How can one binder satisfy both exposed aromatic rings, which favor burial, and nearby amides and carboxylates, which need hydrogen bonds? That is the problem posed by this site on an acetyltransferase (GNAT) family protein from Eubacteriales, which spans several strands and loops. The binder is a 116-residue nanobody. All structures and effects described here come from computation rather than experiment.

Target: MVAYYLDNRKIVGYYSLLLQEDNQCELNNLSVLPDYRHNNIGTALLNDAFIRAKNMGCVKINIGIVEENKILRKWYEDNGFTHTGIKKYDFFPFTCGYMEKPLQSKF

Starting nanobody: QLQLVESGGGLVQAGGSLRLSCTASGSGYDMGWFRQGPGKEREFVAVIIAADGRAYYVDSVKGRFTISRDNAKNTLYLQMNSLKSEDTAVYYCAAFGLFRGDEYYWGKGTRVTVSS

Predicted starting complex, target first:
């Protein structure tokens, strides 16, 4: 599924979720247009993704990152993600990093 | 099922330019270009990572090729400038997730031939 953030009928950000096995979700393509960054739109999209993932029955949300992008990694860490590993595909000039965040109802 | 349709390949003289396009039937994937030259294995050319907002290139095309994406149209582009005979290949559009290992969607390819 895909969600969009609109500003005056213009798409300025979006994300997608893919349901995985074992009650997990993969967050893909969370992106905000450059001119709209630093307005908390990324955080709003991310929080919406947490709510939608919970409503889909997911207990964990997973992401892939470019490991060398330390700013993006820090941003995800500040939003409750933990780095869990890396994978180097021989054909990419970058390393894939993996992060996850538990999604749980406390009760 | 995701479908990828490439266009824009052709015959061009060395030093020339071409622009490749790839239209995807869906969204939610990172996208890139690979190529396979005669008698060679398929090699990475370029990728855009949407969450990163960055493009990544194989060293041999840096400064000559530019990858871009129109997310509203689900269309990926490759602008190829200063073409060399070594760039002769079938160019494949690819869609993938960084987690999904070897699970890629591939187009049928578009042929680029660079003549001396």
């Amino acid at each position: 599924m895909v969600a969009y953030y609109l500003d005056n009928r213009k798409i300025v950000g979006y994300y997608s979720l893919l349901l995985q096995e074992d009650n997990q979700c993969e967050l893909n393509n969370l992106s905000v247009l450059p001119d709209y960054r630093h307005n908390n739109i990324g955080t709003a999209l991310l929080n919406d993704a947490f709510i939608r993932a919970k409503n889909m029955g997911c207990v964990k949300i997973n992401i892939g990152i470019v490991e060398e992008n330390k700013i993006l990694r820090k941003w995800y860490e500040d939003n409750g993600f933990t780095h869990t590993g890396i994978k180097k595909y021989d054909f990419f000039p970058f390393t894939c990093g993996y992060m996850e965040k538990p999604l749980q109802s406390k009760f | 099922q995701l479908q990828l349709v490439e266009s824009g390949g052709g015959l061009v003289q060395a030093g020339g330019s071409l622009r490749l396009s790839c239209t995807a039937s869906g969204s939610g994937y990172d996208m890139g270009w690979f190529r396979q030259g005669p008698g060679k294995e398929r090699e990475f050319v370029a990728v855009i990572i949407a969450a990163d907002g960055r493009a990544y290139y194989v060293d041999s095309v840096k400064g000559r090729f530019t990858i871009s994406r129109d997310n509203a149209k689900n269309t990926l582009y490759l602008q190829m400038n200063s073409l060399k005979s070594e760039d002769t290949a079938v160019y494949y559009c690819a869609a993938f997730g960084l987690f999904r290992g070897d699970e890629y969607y591939w187009g049928k390819g578009t042929r680029v031939t660079v003549s001396s």

Numbering runs sequentially along each chain, not by an antibody scheme. Substitutions are always in the binder, in or beside its binding loops, CDR1 to CDR3. Each variant is compared with the parent sequence, the best design so far, which changes only where stated.

Problem: In CDR2, Asp52 touches target Val66 and hydrogen-bonds to target Asn69. Is the target predicted to be bound less tightly after Asp52Tyr?

Solution: Yes, less tightly. The binder can no longer be placed reliably. A bulky ring may be a poor replacement for a short hydrogen-bond acceptor here.

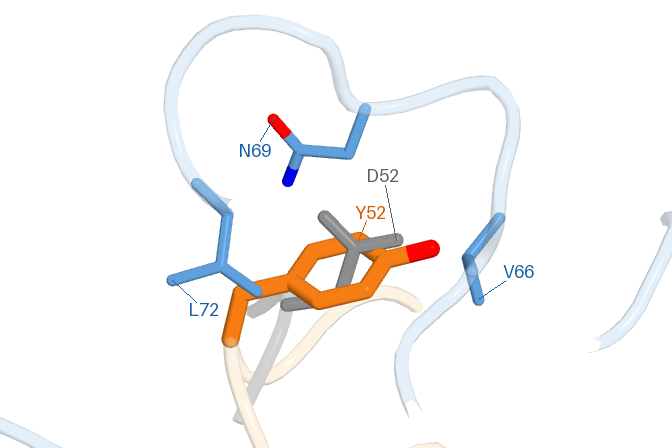
Asp52Tyr, with the old side chain gray, the new one orange, and target Val66, Asn69 and Leu72 blue. Throughout, dashed lines are the polar contacts of just the one model drawn; a bond that most other predictions lack is treated as absent in the text.

Problem: Tyr56, at the edge of CDR2, rests against target Val66 and Phe94. Is Tyr56Leu neutral for predicted binding?

Solution: No, it's detrimental. No dependable binding geometry emerges, perhaps because leucine cannot cover this hydrophobic patch as a flat ring does.

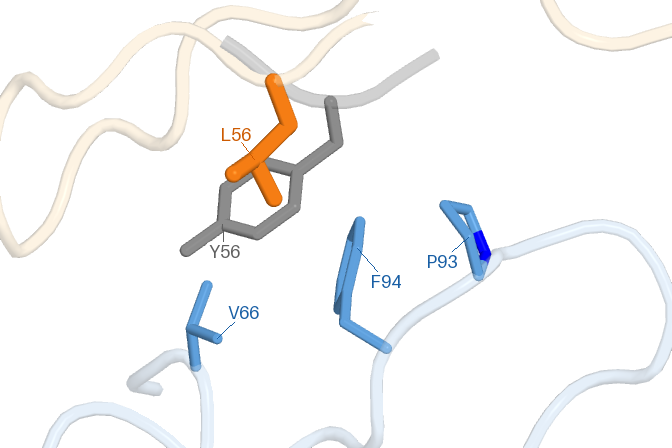
Tyr56Leu with target Val66, Pro93 and Phe94.

Problem: In CDR2, Ala51 grazes target Asn29, Leu30 and Leu72, while Arg54 just reaches target Asn69. Would Ala51Phe with Arg54Leu help or hurt the modelled interaction?

Solution: Hurt. Phe51 lies against target Leu30, Leu72 and Trp75, but Leu54 finds no lasting partner, and contacts elsewhere with target Val66, Phe92 and Phe94 are lost. Accommodating the ring may disturb existing packing.

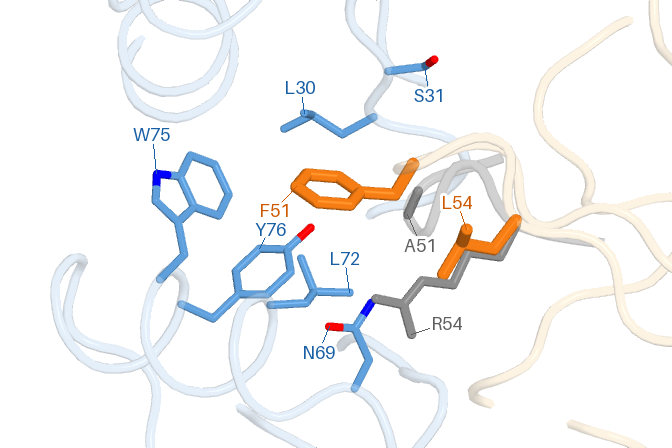
Ala51Phe and Arg54Leu with target Leu30, Asn69, Leu72 and Trp75.

Problem: Asp30 in CDR1 brushes target Asn29. Leu98 in CDR3 contacts target Gly64, Ile65 and Cys96, with a backbone hydrogen bond to target Tyr98. Should I expect Asp30His with Leu98Tyr to leave binding intact, or change it?

Solution: Expect a change for the worse. His30 hydrogen-bonds to target Asn28, and the new tyrosine lies along target Asn62 to Gly64, with a backbone hydrogen bond to target Glu26. Binder Phe99 loses its packing against that glutamate, and Asp52 also loses packing, so the new contacts may simply displace useful ones.

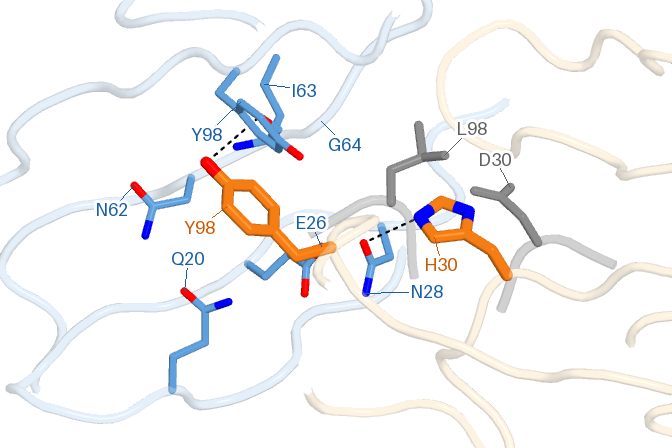
Asp30His and Leu98Tyr with target Glu26, Asn28 and Asn62.

Problem: Tyr56 covers target Val66 and Phe94, while Arg100 in CDR3 skims target Leu18 and Glu26. Will modelled binding be less tight after Tyr56His with Arg100Gly?

Solution: Yes, far less tight, with no reliable placement. A smaller, more polar ring and a floppier loop could each contribute.

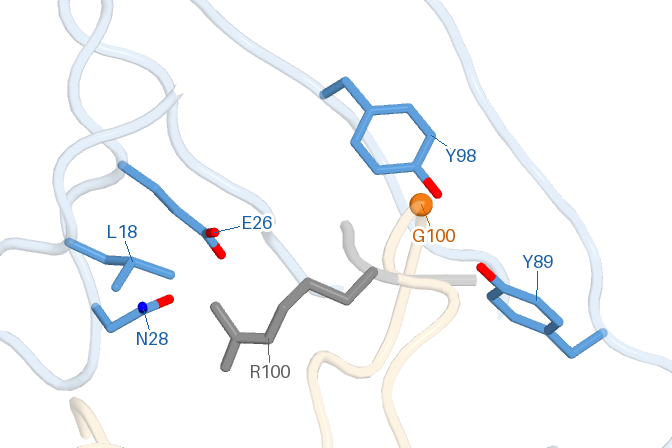
Arg100Gly overlaid on the parent's pose, with target Leu18, Glu26 and Tyr89.

Problem: Ala51 lightly touches target Asn29, Leu30 and Leu72. Is Ala51Ser neutral as far as computed binding goes?

Solution: No, it's beneficial, and it enters the parent sequence. Serine only grazes target Leu30, Ser31 and Leu72, and binder Leu98 loses its backbone hydrogen bond, so the contacts do not explain the gain.

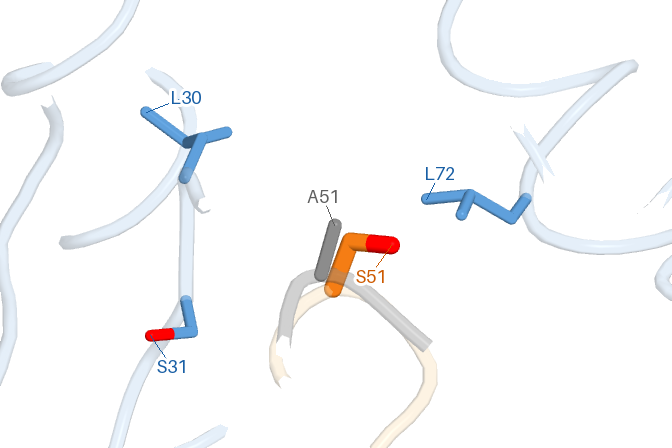
Ala51Ser with target Leu30, Ser31 and Leu72.

Problem: Tyr56 now meets target Val66, Pro93 and Phe94, and Leu98 meets target Gly64, Ile65 and Phe94. Should I expect Tyr56Leu with Leu98Tyr to preserve binding, or change it?

Solution: Expect a large change for the worse. The binder's position becomes uncertain. Tyr56Leu is already unfavorable alone in the starting design, and altering a second partner of target Phe94 may compound the damage.

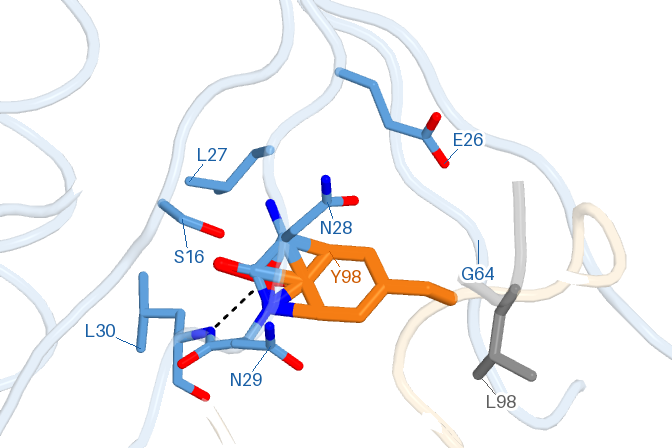
Leu98Tyr with target Glu26, Asn28 and Gly64.

Problem: Asp30 now hydrogen-bonds to target Asn29. Would Asp30Glu help or hurt the predicted interaction?

Solution: Neither, really, so the parent sequence stays. Glutamate makes the same bond, suggesting that either length of acid fits.

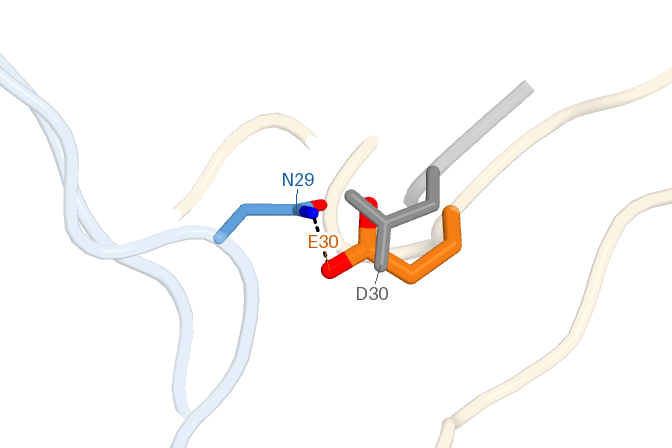
Asp30Glu with target Asn29.

Problem: Arg54 has no persistent partner, while Leu98 sits against target Gly64, Ile65 and Phe94. Is the target expected to be bound less tightly after Arg54Lys with Leu98Pro?

Solution: Yes, much less tightly, and no trustworthy arrangement is found. Proline may remove packing and distort CDR3 here, though its effect is not separated from the lysine's.

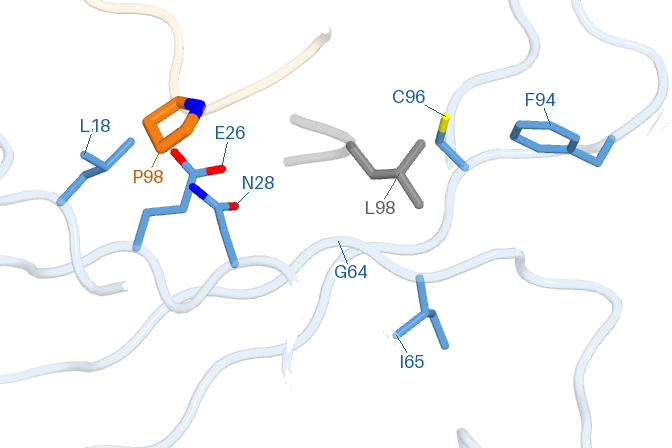
Leu98Pro overlaid on the parent's pose, with target Gly64, Ile65 and Phe94.

Problem: Asp52 hydrogen-bonds to target Asn69, and Tyr56 covers target Val66, Pro93 and Phe94. Is Asp52Asn with Tyr56Asn neutral for modelled binding?

Solution: No, it's strongly detrimental, leaving the complex poorly defined. Losing the ring, the charge or both could be responsible.

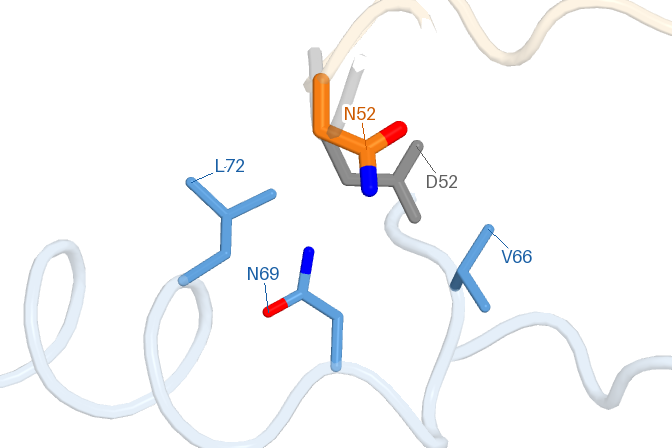
Asp52Asn overlaid on the parent's pose, with target Val66, Asn69 and Leu72.

Problem: Tyr29 in CDR1 has a backbone hydrogen bond to target Asn29, and Phe96 in CDR3 leans on target Phe92. Should I expect Tyr29Arg with Phe96Glu to leave binding intact, or change it?

Solution: Expect it to become far worse. The binder finds no convincing position. Both rings give way to charges, and a carboxylate against target Phe92 is plausibly costly.

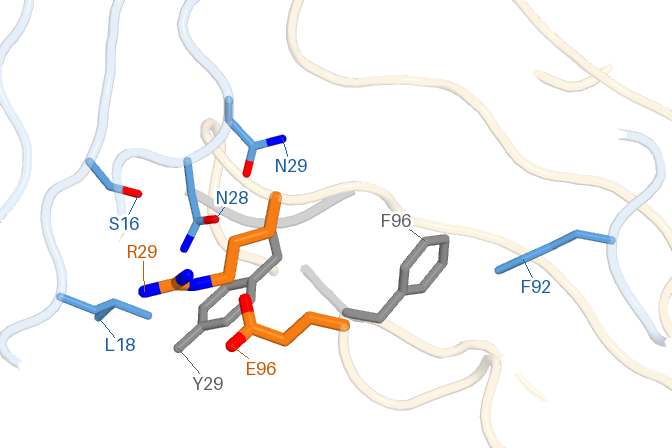
Tyr29Arg and Phe96Glu overlaid on the parent's pose, with target Asn29 and Phe92.

Problem: In CDR2, Ile49 contacts target Val66 and Phe94, while Ser51 skims target Leu30, Ser31 and Leu72. Would Ile49Met with Ser51Gly help or hurt the computed interaction?

Solution: Hurt. Methionine keeps the same partners, and glycine makes backbone hydrogen bonds to target Gly64 and Tyr76. However, the binder shifts, losing the CDR1 hydrogen bonds to target Asn29 and a framework contact with target Phe91, which may outweigh the gains.

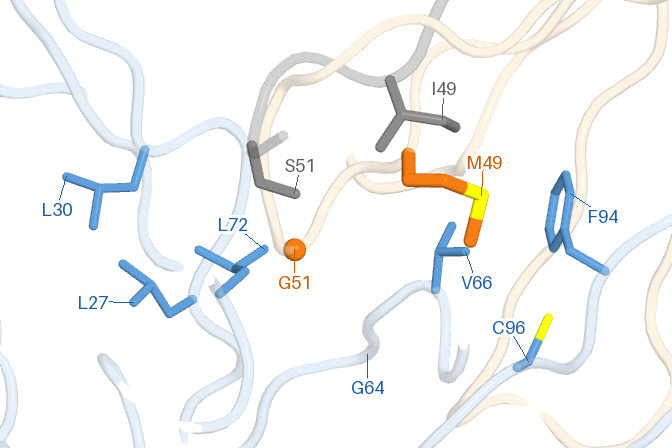
Ile49Met and Ser51Gly with target Gly64, Val66 and Phe94.

Problem: In CDR3, Phe99 lies across target Gln20, Glu26, Asn62, Ile63 and Tyr98, while Gly101 scarcely reaches target Tyr89. Will predicted binding be less tight after Phe99Tyr with Gly101Leu?

Solution: No, tighter, and both join the parent sequence. Tyr99 keeps most of the ring's partners and adds a backbone hydrogen bond to target Glu26. Leu101 nestles against target Tyr89, Phe91 and Phe92. Either the bond or the fuller cover of this aromatic loop could account for the gain.

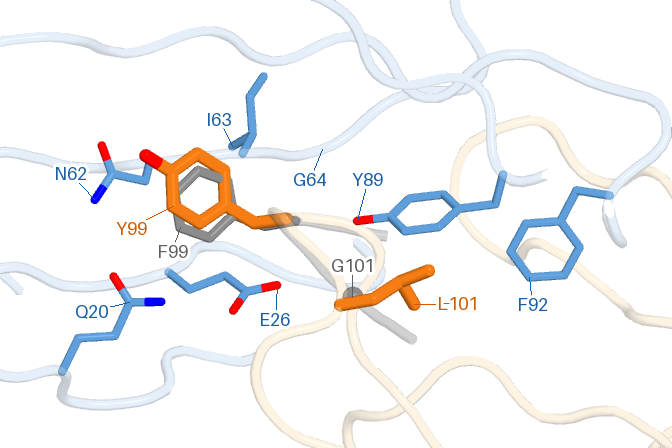
Phe99Tyr and Gly101Leu with target Glu26, Tyr89 and Phe92.

Problem: Asp52 now only brushes target Val66 and Asn69, and Phe96 still meets target Phe92. Is Asp52Phe with Phe96Leu neutral for predicted binding?

Solution: No, it's severely detrimental, with no well-defined complex. The result echoes Asp52Tyr, suggesting that rings suit position 52 poorly, although removing the ring at 96 may also matter.

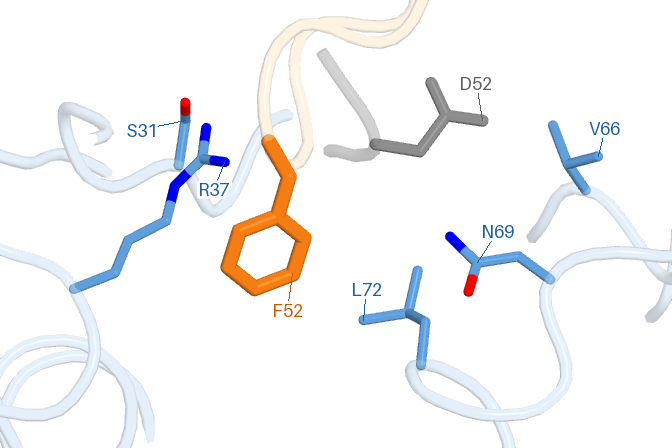
Asp52Phe with target Val66, Asn69 and Leu72.

Problem: Gly97 in CDR3 makes glancing contact with target Glu26 and Asn28. Should I expect Gly97Thr to leave binding intact, or change it?

Solution: Expect it to stay essentially intact, and the parent sequence stands. Threonine packs against both residues and hydrogen-bonds to the glutamate, but binder Tyr99 and Arg100 lose backbone hydrogen bonds. The trade appears even.

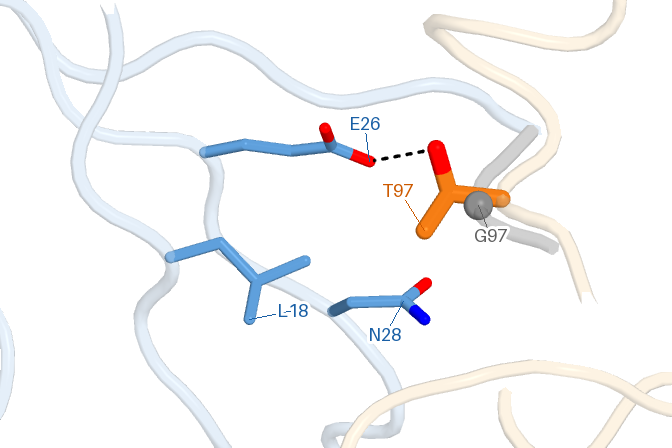
Gly97Thr with target Leu18, Glu26 and Asn28.

Problem: Gly97 still grazes target Glu26 and Asn28, and Tyr104, late in CDR3, has no stable contact. Would Gly97Thr with Tyr104Phe help or hurt the modelled interaction?

Solution: Help, and both are carried forward. Thr97 again bonds to target Glu26, while Phe104 settles against target Phe91. Since Gly97Thr alone is neutral, removing the hydroxyl probably makes the difference, by itself or together with the threonine. A less polar ring may suit the aromatic loop better.

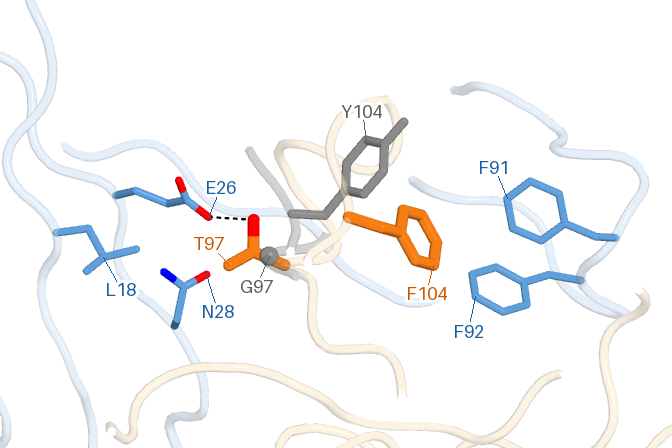
Gly97Thr and Tyr104Phe with target Glu26, Asn28, Phe91 and Phe92.

Problem: Asp30 hydrogen-bonds to target Asn29, and Leu101 contacts target Tyr89, Phe92 and Cys96. Is the target predicted to be bound less tightly after Asp30Glu with Leu101Pro?

Solution: No, more tightly, and this variant becomes the parent sequence. Glu30 merely brushes target Asn29, and Pro101 retains target Tyr89 and Cys96. Binder Arg100 gains a hydrogen bond to target Gln20 and a salt bridge with target Glu21. Proline may shape the loop to present the arginine. That fits the earlier neutrality of Asp30Glu, though Leu101Pro is not tested alone.

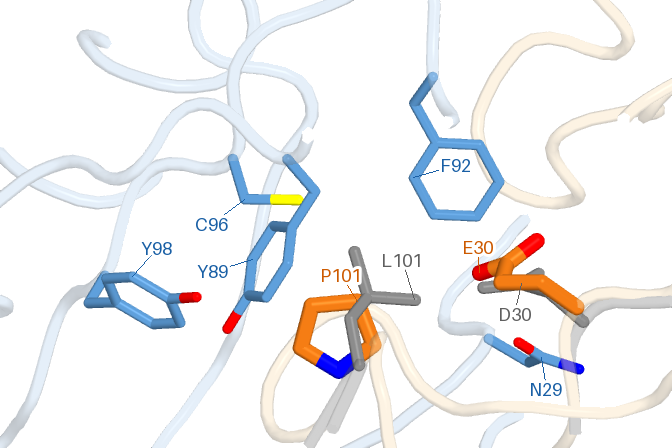
Asp30Glu and Leu101Pro with target Asn29, Tyr89 and Cys96.

Problem: Tyr99 rests on target Glu26, Asn62, Ile63 and Tyr98. Is Tyr99Leu neutral as far as computed binding goes?

Solution: No, it's detrimental. Leucine keeps those partners and adds target Gly64, but binder Arg100 loses its bond to target Gln20, and binder Leu98 leaves target Val66. A broad ring may position its neighbors better.

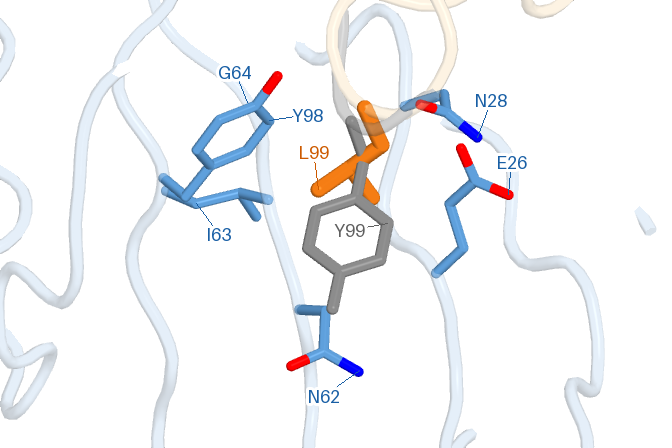
Tyr99Leu with target Glu26, Asn62, Gly64 and Tyr98.

Problem: Gly28 in CDR1 skims target Ser16, Asn28 and Asn29, while Tyr99 covers target Glu26, Asn62, Ile63 and Tyr98. Should I expect Gly28Thr with Tyr99His to preserve binding, or change it?

Solution: Expect a large change for the worse. Thr28 adds packing and hydrogen bonds, including one to target Ser16, and His99 keeps the tyrosine's partners. Binder Leu98 again leaves target Val66, and Arg100 loses its bond to target Gln20, but the contacts do not explain so large a drop.

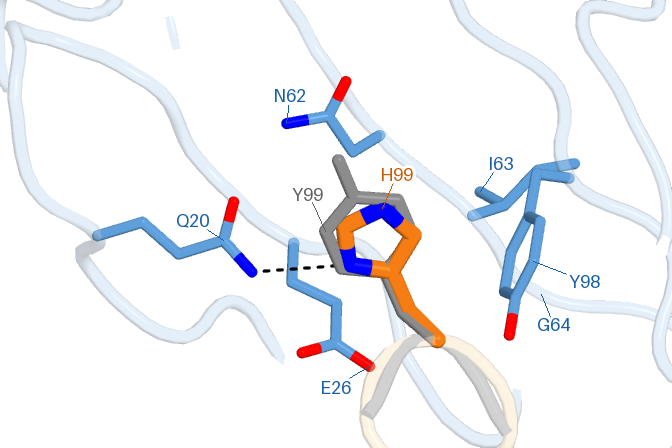
Tyr99His with target Gln20, Glu26, Asn62 and Tyr98.

The best design overall carries Asp30Glu, Ala51Ser, Gly97Thr, Phe99Tyr, Gly101Pro and Tyr104Phe. Its interface is modelled with confidence, and it is predicted to bind far better than the starting nanobody.

Final sequence: QLQLVESGGGLVQAGGSLRLSCTASGSGYEMGWFRQGPGKEREFVAVIIASDGRAYYVDSVKGRFTISRDNAKNTLYLQMNSLKSEDTAVYYCAAFTLYRPDEFYWGKGTRVTVSS

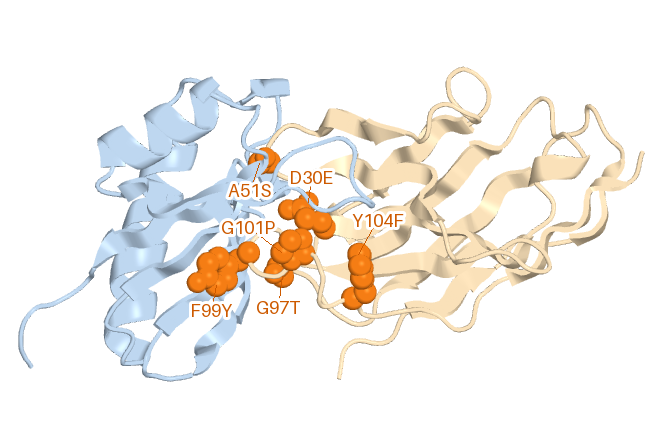
The final complex, with the target pale blue, the binder pale orange and the substituted side chains as orange spheres.

Against this target, the predictions favor hydrophobic cover for the aromatic loop and the nearby strand. Binder Phe34, Phe44, Phe96 and Phe104 surround target Phe91 and Phe92, while binder Ile49, Tyr56 and Leu98 gather around target Phe94. The evidence is most direct for keeping tyrosine at 56.

On the polar side, they favor short side chains at binder Ser51 and Asp52, the latter bonding to target Asn69, and they tolerate Thr97 beside target Glu26. A six-membered aromatic ring is preferred at 99, followed by Arg100 reaching target Gln20 and Glu21, and Pro101 against target Tyr89.

They disfavor a ring at 52 and leucine at 56 or 99. Every variant replacing binder Phe96 or Leu98 also fares worse, though always alongside another substitution. Added contacts alone do not ensure better predicted binding, especially when they displace existing ones.